The starting design is a nanobody that rests its CDR1 and CDR2 loops against the strands and neighbouring loops of its target, a DUF1735 domain-containing protein from Sphingobacteriaceae. All structures and binding outcomes here are computed predictions, not measurements.

Target sequence: MKNLTLILLCIASLGLASCQKDTIINQTTPNRTIVLDVASSAWTLTSDNLTYYTILNVPEIDQFSLDNEAVLVYISYDNGATYLQMPFVYNVDAYSTVISKGKVEIDIQSSDNQATQPIKPTGNVRVKVVLIAAENVT

Starting nanobody: QVQLQESGGGLVQPGGSLRLSCAASGTDDPIVLFGWYRQAPGKERELVASITLAGPTVYAESVEGRFTISRDNVKNTLYLQMNSLKPEDTAMYYCRDEDKGSWGQGTQVTVSS

Structure prediction before any mutation:
């Protein structure tokens, strides 16, 4: 009777270990969100008056991120209550991004073939950068 | 450590042209913000032109319409096309990695008859 009980406990423990062996845990880079505030004074007008730009420091964007992750950029005019996803057109002004190691450049240009000077944000804007991990299957 | 090497300076007559180059080495990363500066004798170093990785440019008023900044991101090389040169353009010209604060050694441009 004691031997049958020990055998049943051993069988039950082997079953639990087998269930744990069937659990697959894939290690992936977690998705990351970086939030930055950008003052109106941080925008630079080009000499031809056709582009406003700013260059943001985002040290989380390394070579691995450039090679393997999606970088999504959003801007809020209302302190994070709503976000516009880049690229977008606001009135006639197009917002676009260039991503490089440790940097996000945001460019504002009139969408009328750059016929007019764009309007920069007049107040603080909040920028949200989201790094989306992905498996490179190529 | 980014290393910057200017070239293309020289002696030229008023109204002439020169093309300056600046090769960046010591990194495979593109320079995020590239700039040309100049320093005439007895004067402070001043910004001549700058260009972002995406192409937006800023020029000093004294050179706008005569100078054109450009870059080759594959070669990590900065250029300055200088047209309609004037005696007041005489200076040592330096390139700069604006983000890292690195300077080249400079190339002399002399505009004189």

Numbering runs sequentially along each chain, not by an antibody scheme. The binder's D29 and, from CDR3, D99 form salt bridges with target K101 and K103 respectively. Its CDR2 reaches from target V98, across E105 and Y53, to a loop where it makes backbone hydrogen bonds with target S47. Each round mutates the current lead, meaning the best binder so far.

What happens with V32Q, at a CDR1 valine that lies against target I55 and K103? The modelled interface deteriorates, and the variant cannot be placed reliably. A longer, polar side chain probably suits this patch of hydrocarbon less well.

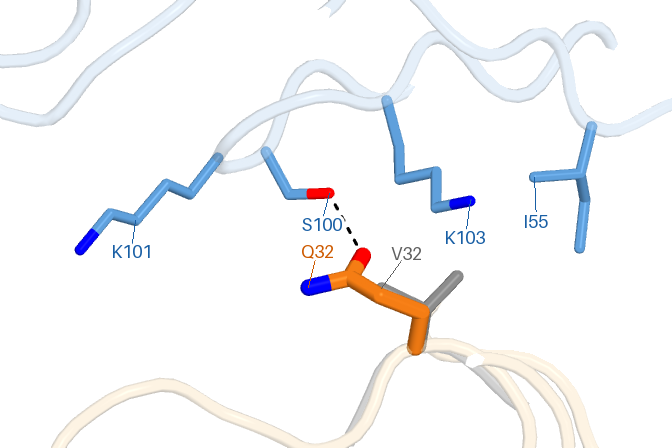
V32Q beside target I55, S100, K101 and K103, with the old side chain gray, the new one orange and target residues blue. These views use one predicted model apiece and draw its polar contacts as dashes; the description keeps to bonds found in a majority of the models.

How does D29N+L33I+A54V fare, given that D29 pairs with target K101, L33 grazes target Y53 and I55, and A54 rests on target V98? The predicted interface deteriorates sharply, leaving no dependable pose. Neutralising the aspartate is a plausible cause, though the three effects cannot be separated.

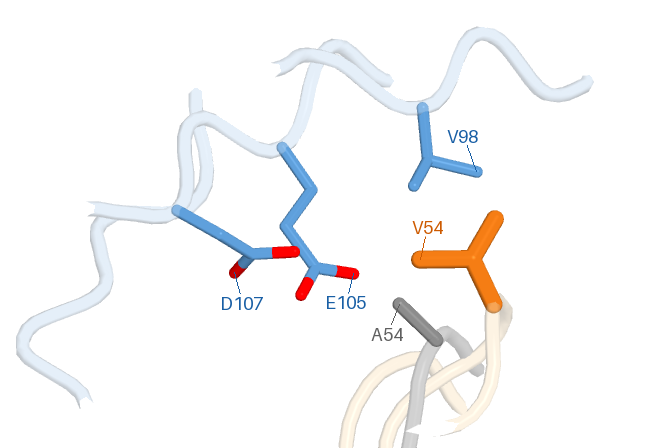
A54V among target V98, E105 and D107.

Binder Y59 leans on target S47 and hydrogen-bonds to it through the backbone, so what does Y59N do? The modelled interface is essentially unchanged, and the starting design stays. Asparagine keeps both contacts, which makes sense for a bond that needs no particular side chain.

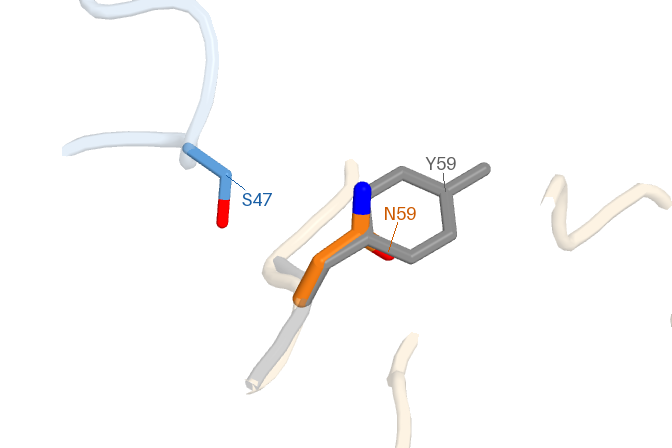
Y59N next to target S47.

And if the same tyrosine on target S47 undergoes Y59W? The modelled interface improves greatly, making this the current lead. Tryptophan preserves the S47 contacts and also reaches target D48, so its broader ring probably helps by covering more of the loop.

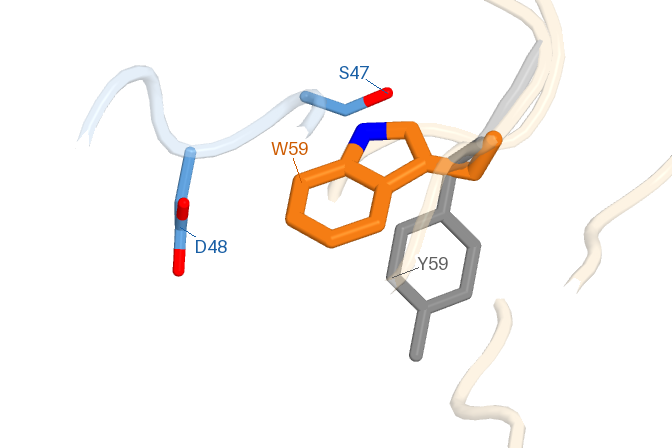
Y59W with target S47 and D48.

What follows from P56G+T57K in CDR2, where P56 sits against target T51 and Y53 and T57 bonds backbone to backbone with target S47? The interface improves in the model, and both mutations are carried forward. K57 retains the backbone bond, while G56 only brushes target T46. Binder T52 and A54 lose their packing on target E105 and V98 respectively, so the contacts do not explain the gain. Glycine may let the loop relax.

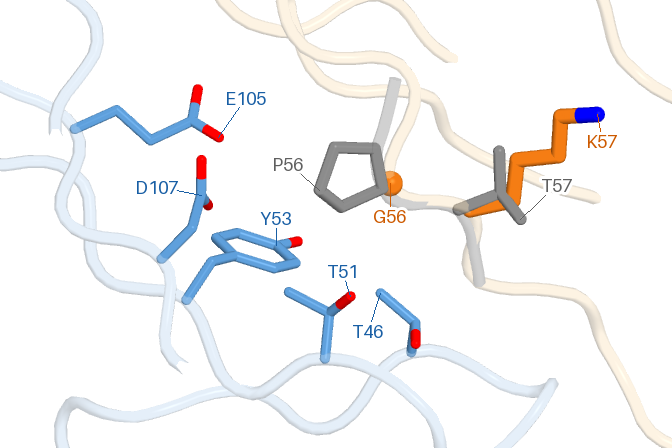
P56G+T57K near target T46, T51, Y53, E105 and D107.

With G56 hardly meeting target T46 and W59 covering target S47 and D48, what comes of G56T+W59H? A large deterioration of the modelled interface follows, with no trustworthy placement. Threonine may restrict the loop, or histidine may cover too little of the target.

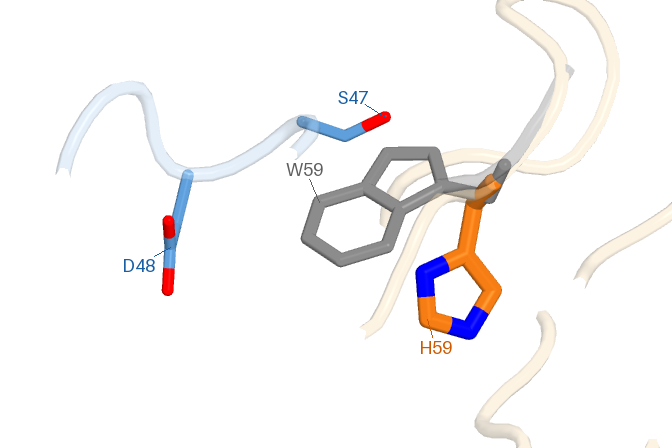
W59H laid onto the earlier design's pose, by target S47 and D48.

What about V32F+V58I, where V32 contacts target I55 and K103, and V58 skims target Y53 and the stretch from T44 to S47? The predicted interface deteriorates markedly. F32 keeps the same partners and I58 settles on target T44, but binder L53 loses its packing on target V98. The added bulk may push the surfaces out of register.

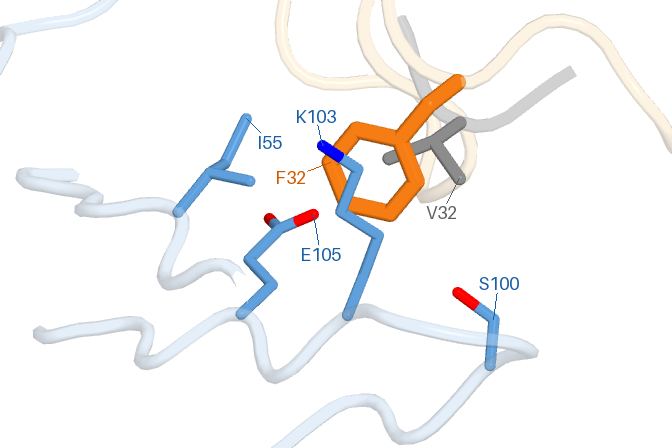
V32F amid target I55, S100, K103 and E105.

In the current lead, L33 rests on target I55 and L53 on target V98, so how does L33I+L53N turn out? The modelled interface deteriorates. I33 still meets I55, whereas N53 leaves V98 and merely grazes target S100. That lost hydrophobic contact is the likelier cause, though neither mutation is tested alone.

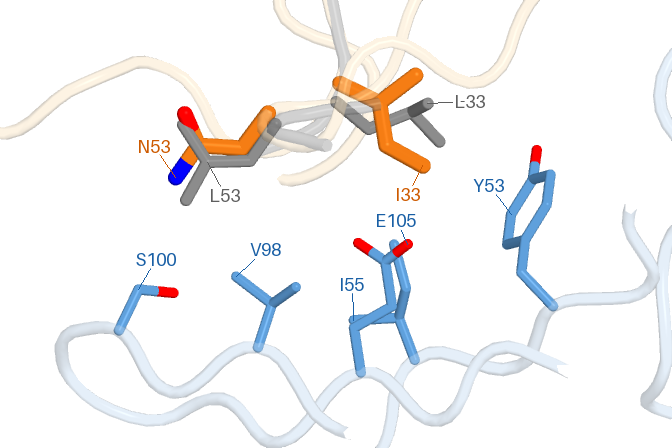
L33I+L53N with target Y53, I55, V98, S100 and E105.

What does L33W alone do to the leucine's contact with target I55? The interface deteriorates severely in the prediction. W33 gives up I55 for a faint touch on target Y53, and binder L53 comes off target V98. The ring seems too large to fit without disturbing CDR2.

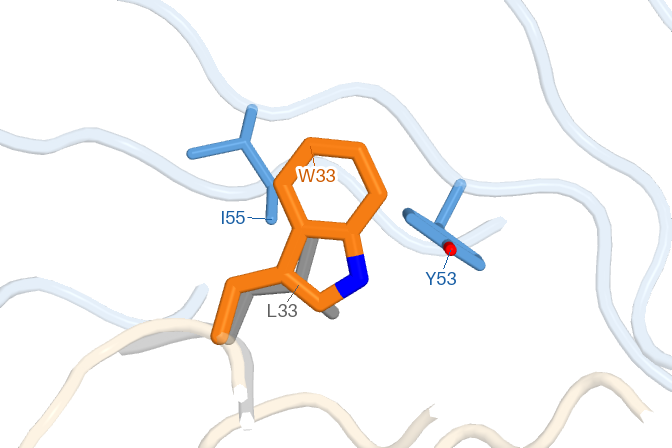
L33W beside target Y53 and I55.

Binder A54 now only just reaches target V98, E105 and D107, so what does A54N bring? The modelled interface holds about level, and alanine stays. Asparagine lies against V98 and hydrogen-bonds to D107, but the cost of stripping water from these polar groups may cancel the benefit.

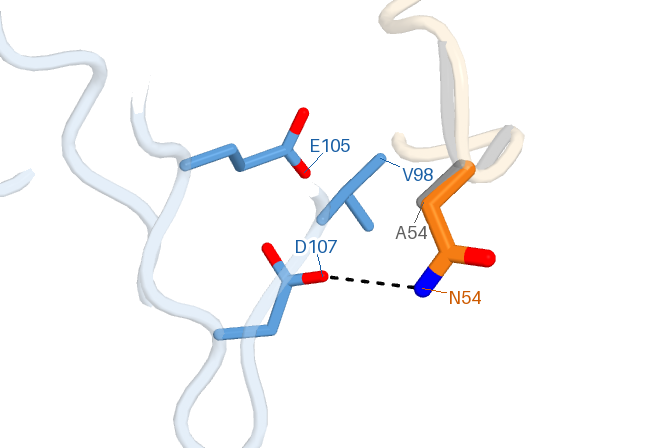
A54N facing target V98, E105 and D107.

How does the design respond to T52D+A54R, which replaces that alanine and a threonine lying on target Y53? Its modelled interface deteriorates badly, and no reliable pose emerges. Aspartate may be repelled by target E105, and arginine may be too long for the site despite the acids nearby.

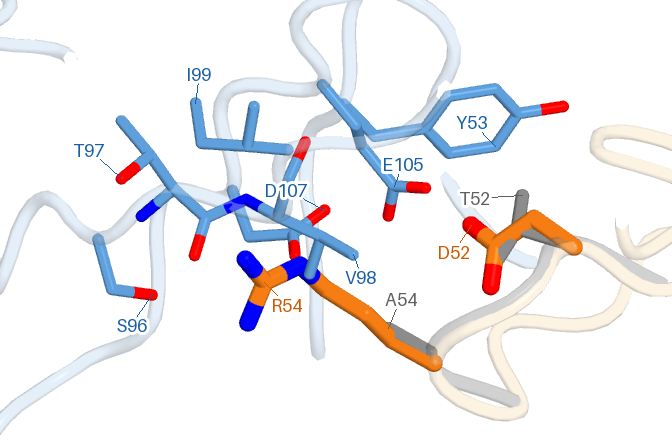
T52D+A54R laid onto the earlier design's pose, near target Y53, V98, E105 and D107.

What results from V32P+L53I+V58N, with V32 on target I55 and K103, L53 on target V98, and V58 loosely alongside target T44 to S47? The modelled interface improves, and all three mutations enter the current lead. P32 keeps the K103 contact, and I53 holds V98 while adding a backbone hydrogen bond to target E105. N58 bonds to the backbone of target L45 and rests on target T46. The new bonds plausibly help, but no single mutation can claim the gain.

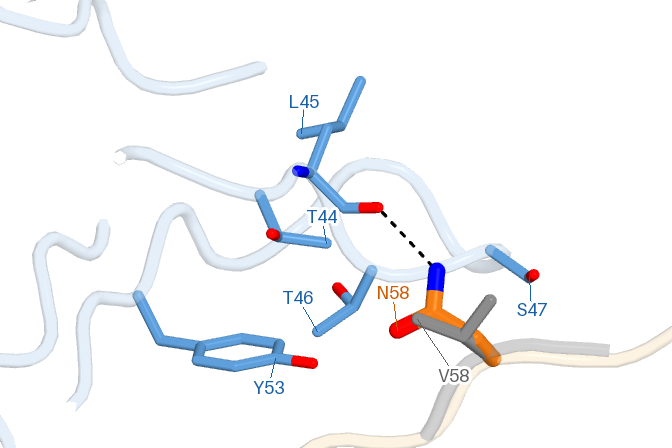
V58N alongside target T44, L45, T46, S47 and Y53.

Now that L33 only brushes target Y53 and I55, what is the effect of L33R? The predicted interface deteriorates steeply. Arginine reaches I55 but brings its positive charge close to target K103, and the binder shifts, probably through repulsion. CDR2 gains contacts with target D107, Q109 and S47, yet binder D29 loses its salt bridge to target K101 and P32 leaves K103.

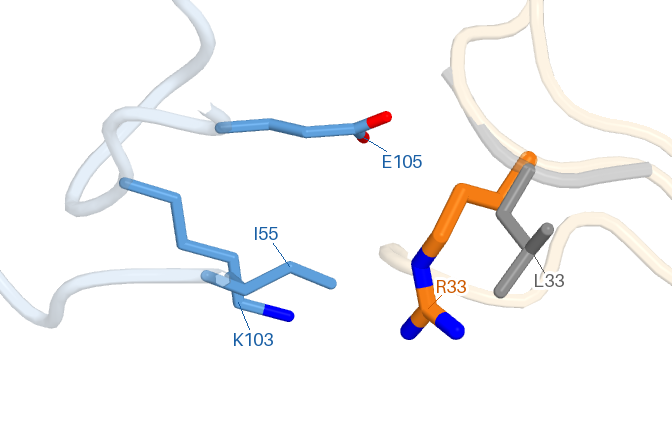
L33R near target I55, K103 and E105, with the old binder laid onto the new pose.

What happens when D29L replaces the aspartate that both touches and charge-pairs with target K101? The modelled interface deteriorates greatly. Leucine still lies against the lysine, which points to the missing salt bridge as the cause.

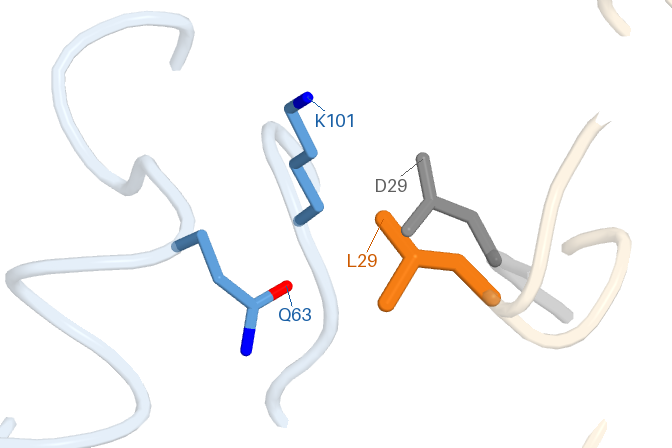
D29L with target Q63 and K101.

Binder T52 rests on target Y53 and hydrogen-bonds to target E105, so where does T52I lead? It leads to a deterioration of the modelled interface. Isoleucine touches both residues but has no hydroxyl for the bond, which likely matters. Binder N58 also trades target L45 and T46 for a bond to Y53, while P32 picks up target I55.

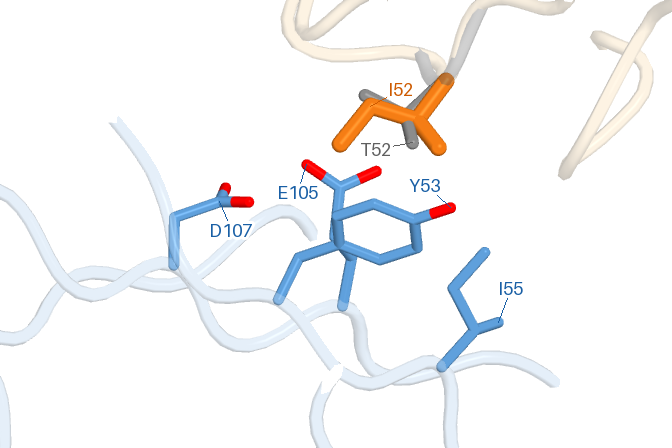
T52I among target Y53, I55, E105 and D107.

How does P32L+L33G+W59Y do, with P32 on target K103, L33 grazing target Y53 and I55, and W59 over target S47 and D48? The predicted interface deteriorates heavily, and the binder's position becomes uncertain. Restoring tyrosine undoes an earlier gain, though the CDR1 mutations may also unsettle their loop.

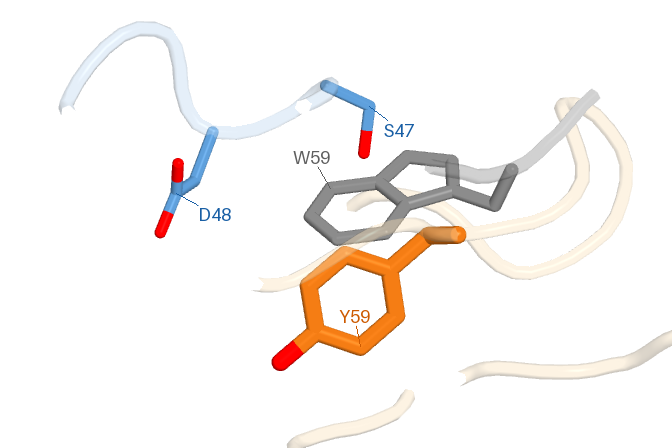
W59Y by target S47 and D48.

And what of D29Y+I53T+A54W, where D29 pairs with target K101, I53 engages target V98 and E105, and A54 lightly meets those two and target D107? The modelled interface deteriorates strongly, without a credible pose. Tyrosine cannot form the salt bridge, and a more polar residue 53 or a bulky residue 54 may add to the damage.

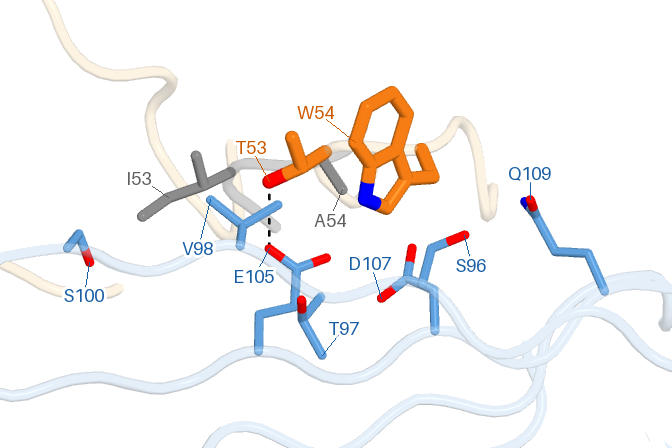
I53T+A54W near target V98, S100, E105, D107 and Q109.

The best design overall is therefore V32P+L53I+P56G+T57K+V58N+Y59W, whose interface is confidently predicted and greatly improved over the start.

Final nanobody: QVQLQESGGGLVQPGGSLRLSCAASGTDDPIPLFGWYRQAPGKERELVASITIAGGKNWAESVEGRFTISRDNVKNTLYLQMNSLKPEDTAMYYCRDEDKGSWGQGTQVTVSS

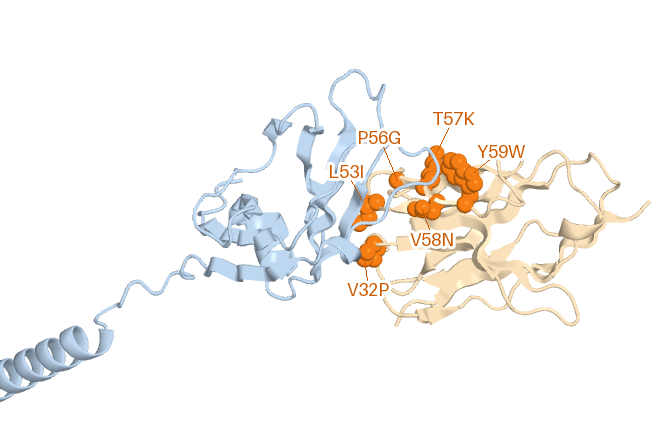
The whole final complex, with the target pale blue, the binder pale orange and side chains that differ from the start as orange spheres.

Against this target, the predictions favor acidic residues at binder positions 29 and 99, facing target K101 and K103, although only position 29 is tested. They favor a compact nonpolar residue at 32, leucine at 33, a threonine at 52 to bond with target E105, and an aliphatic side chain at 53 over target V98. Along target L45 to D48, the preferred binder has glycine at 56, a backbone bond from 57, asparagine at 58 and, as the clearest single gain, tryptophan at 59. The models argue against removing the charge at 29, putting large rings at 32 or 33, bringing positive charge near target K103, or giving up the hydroxyl at 52.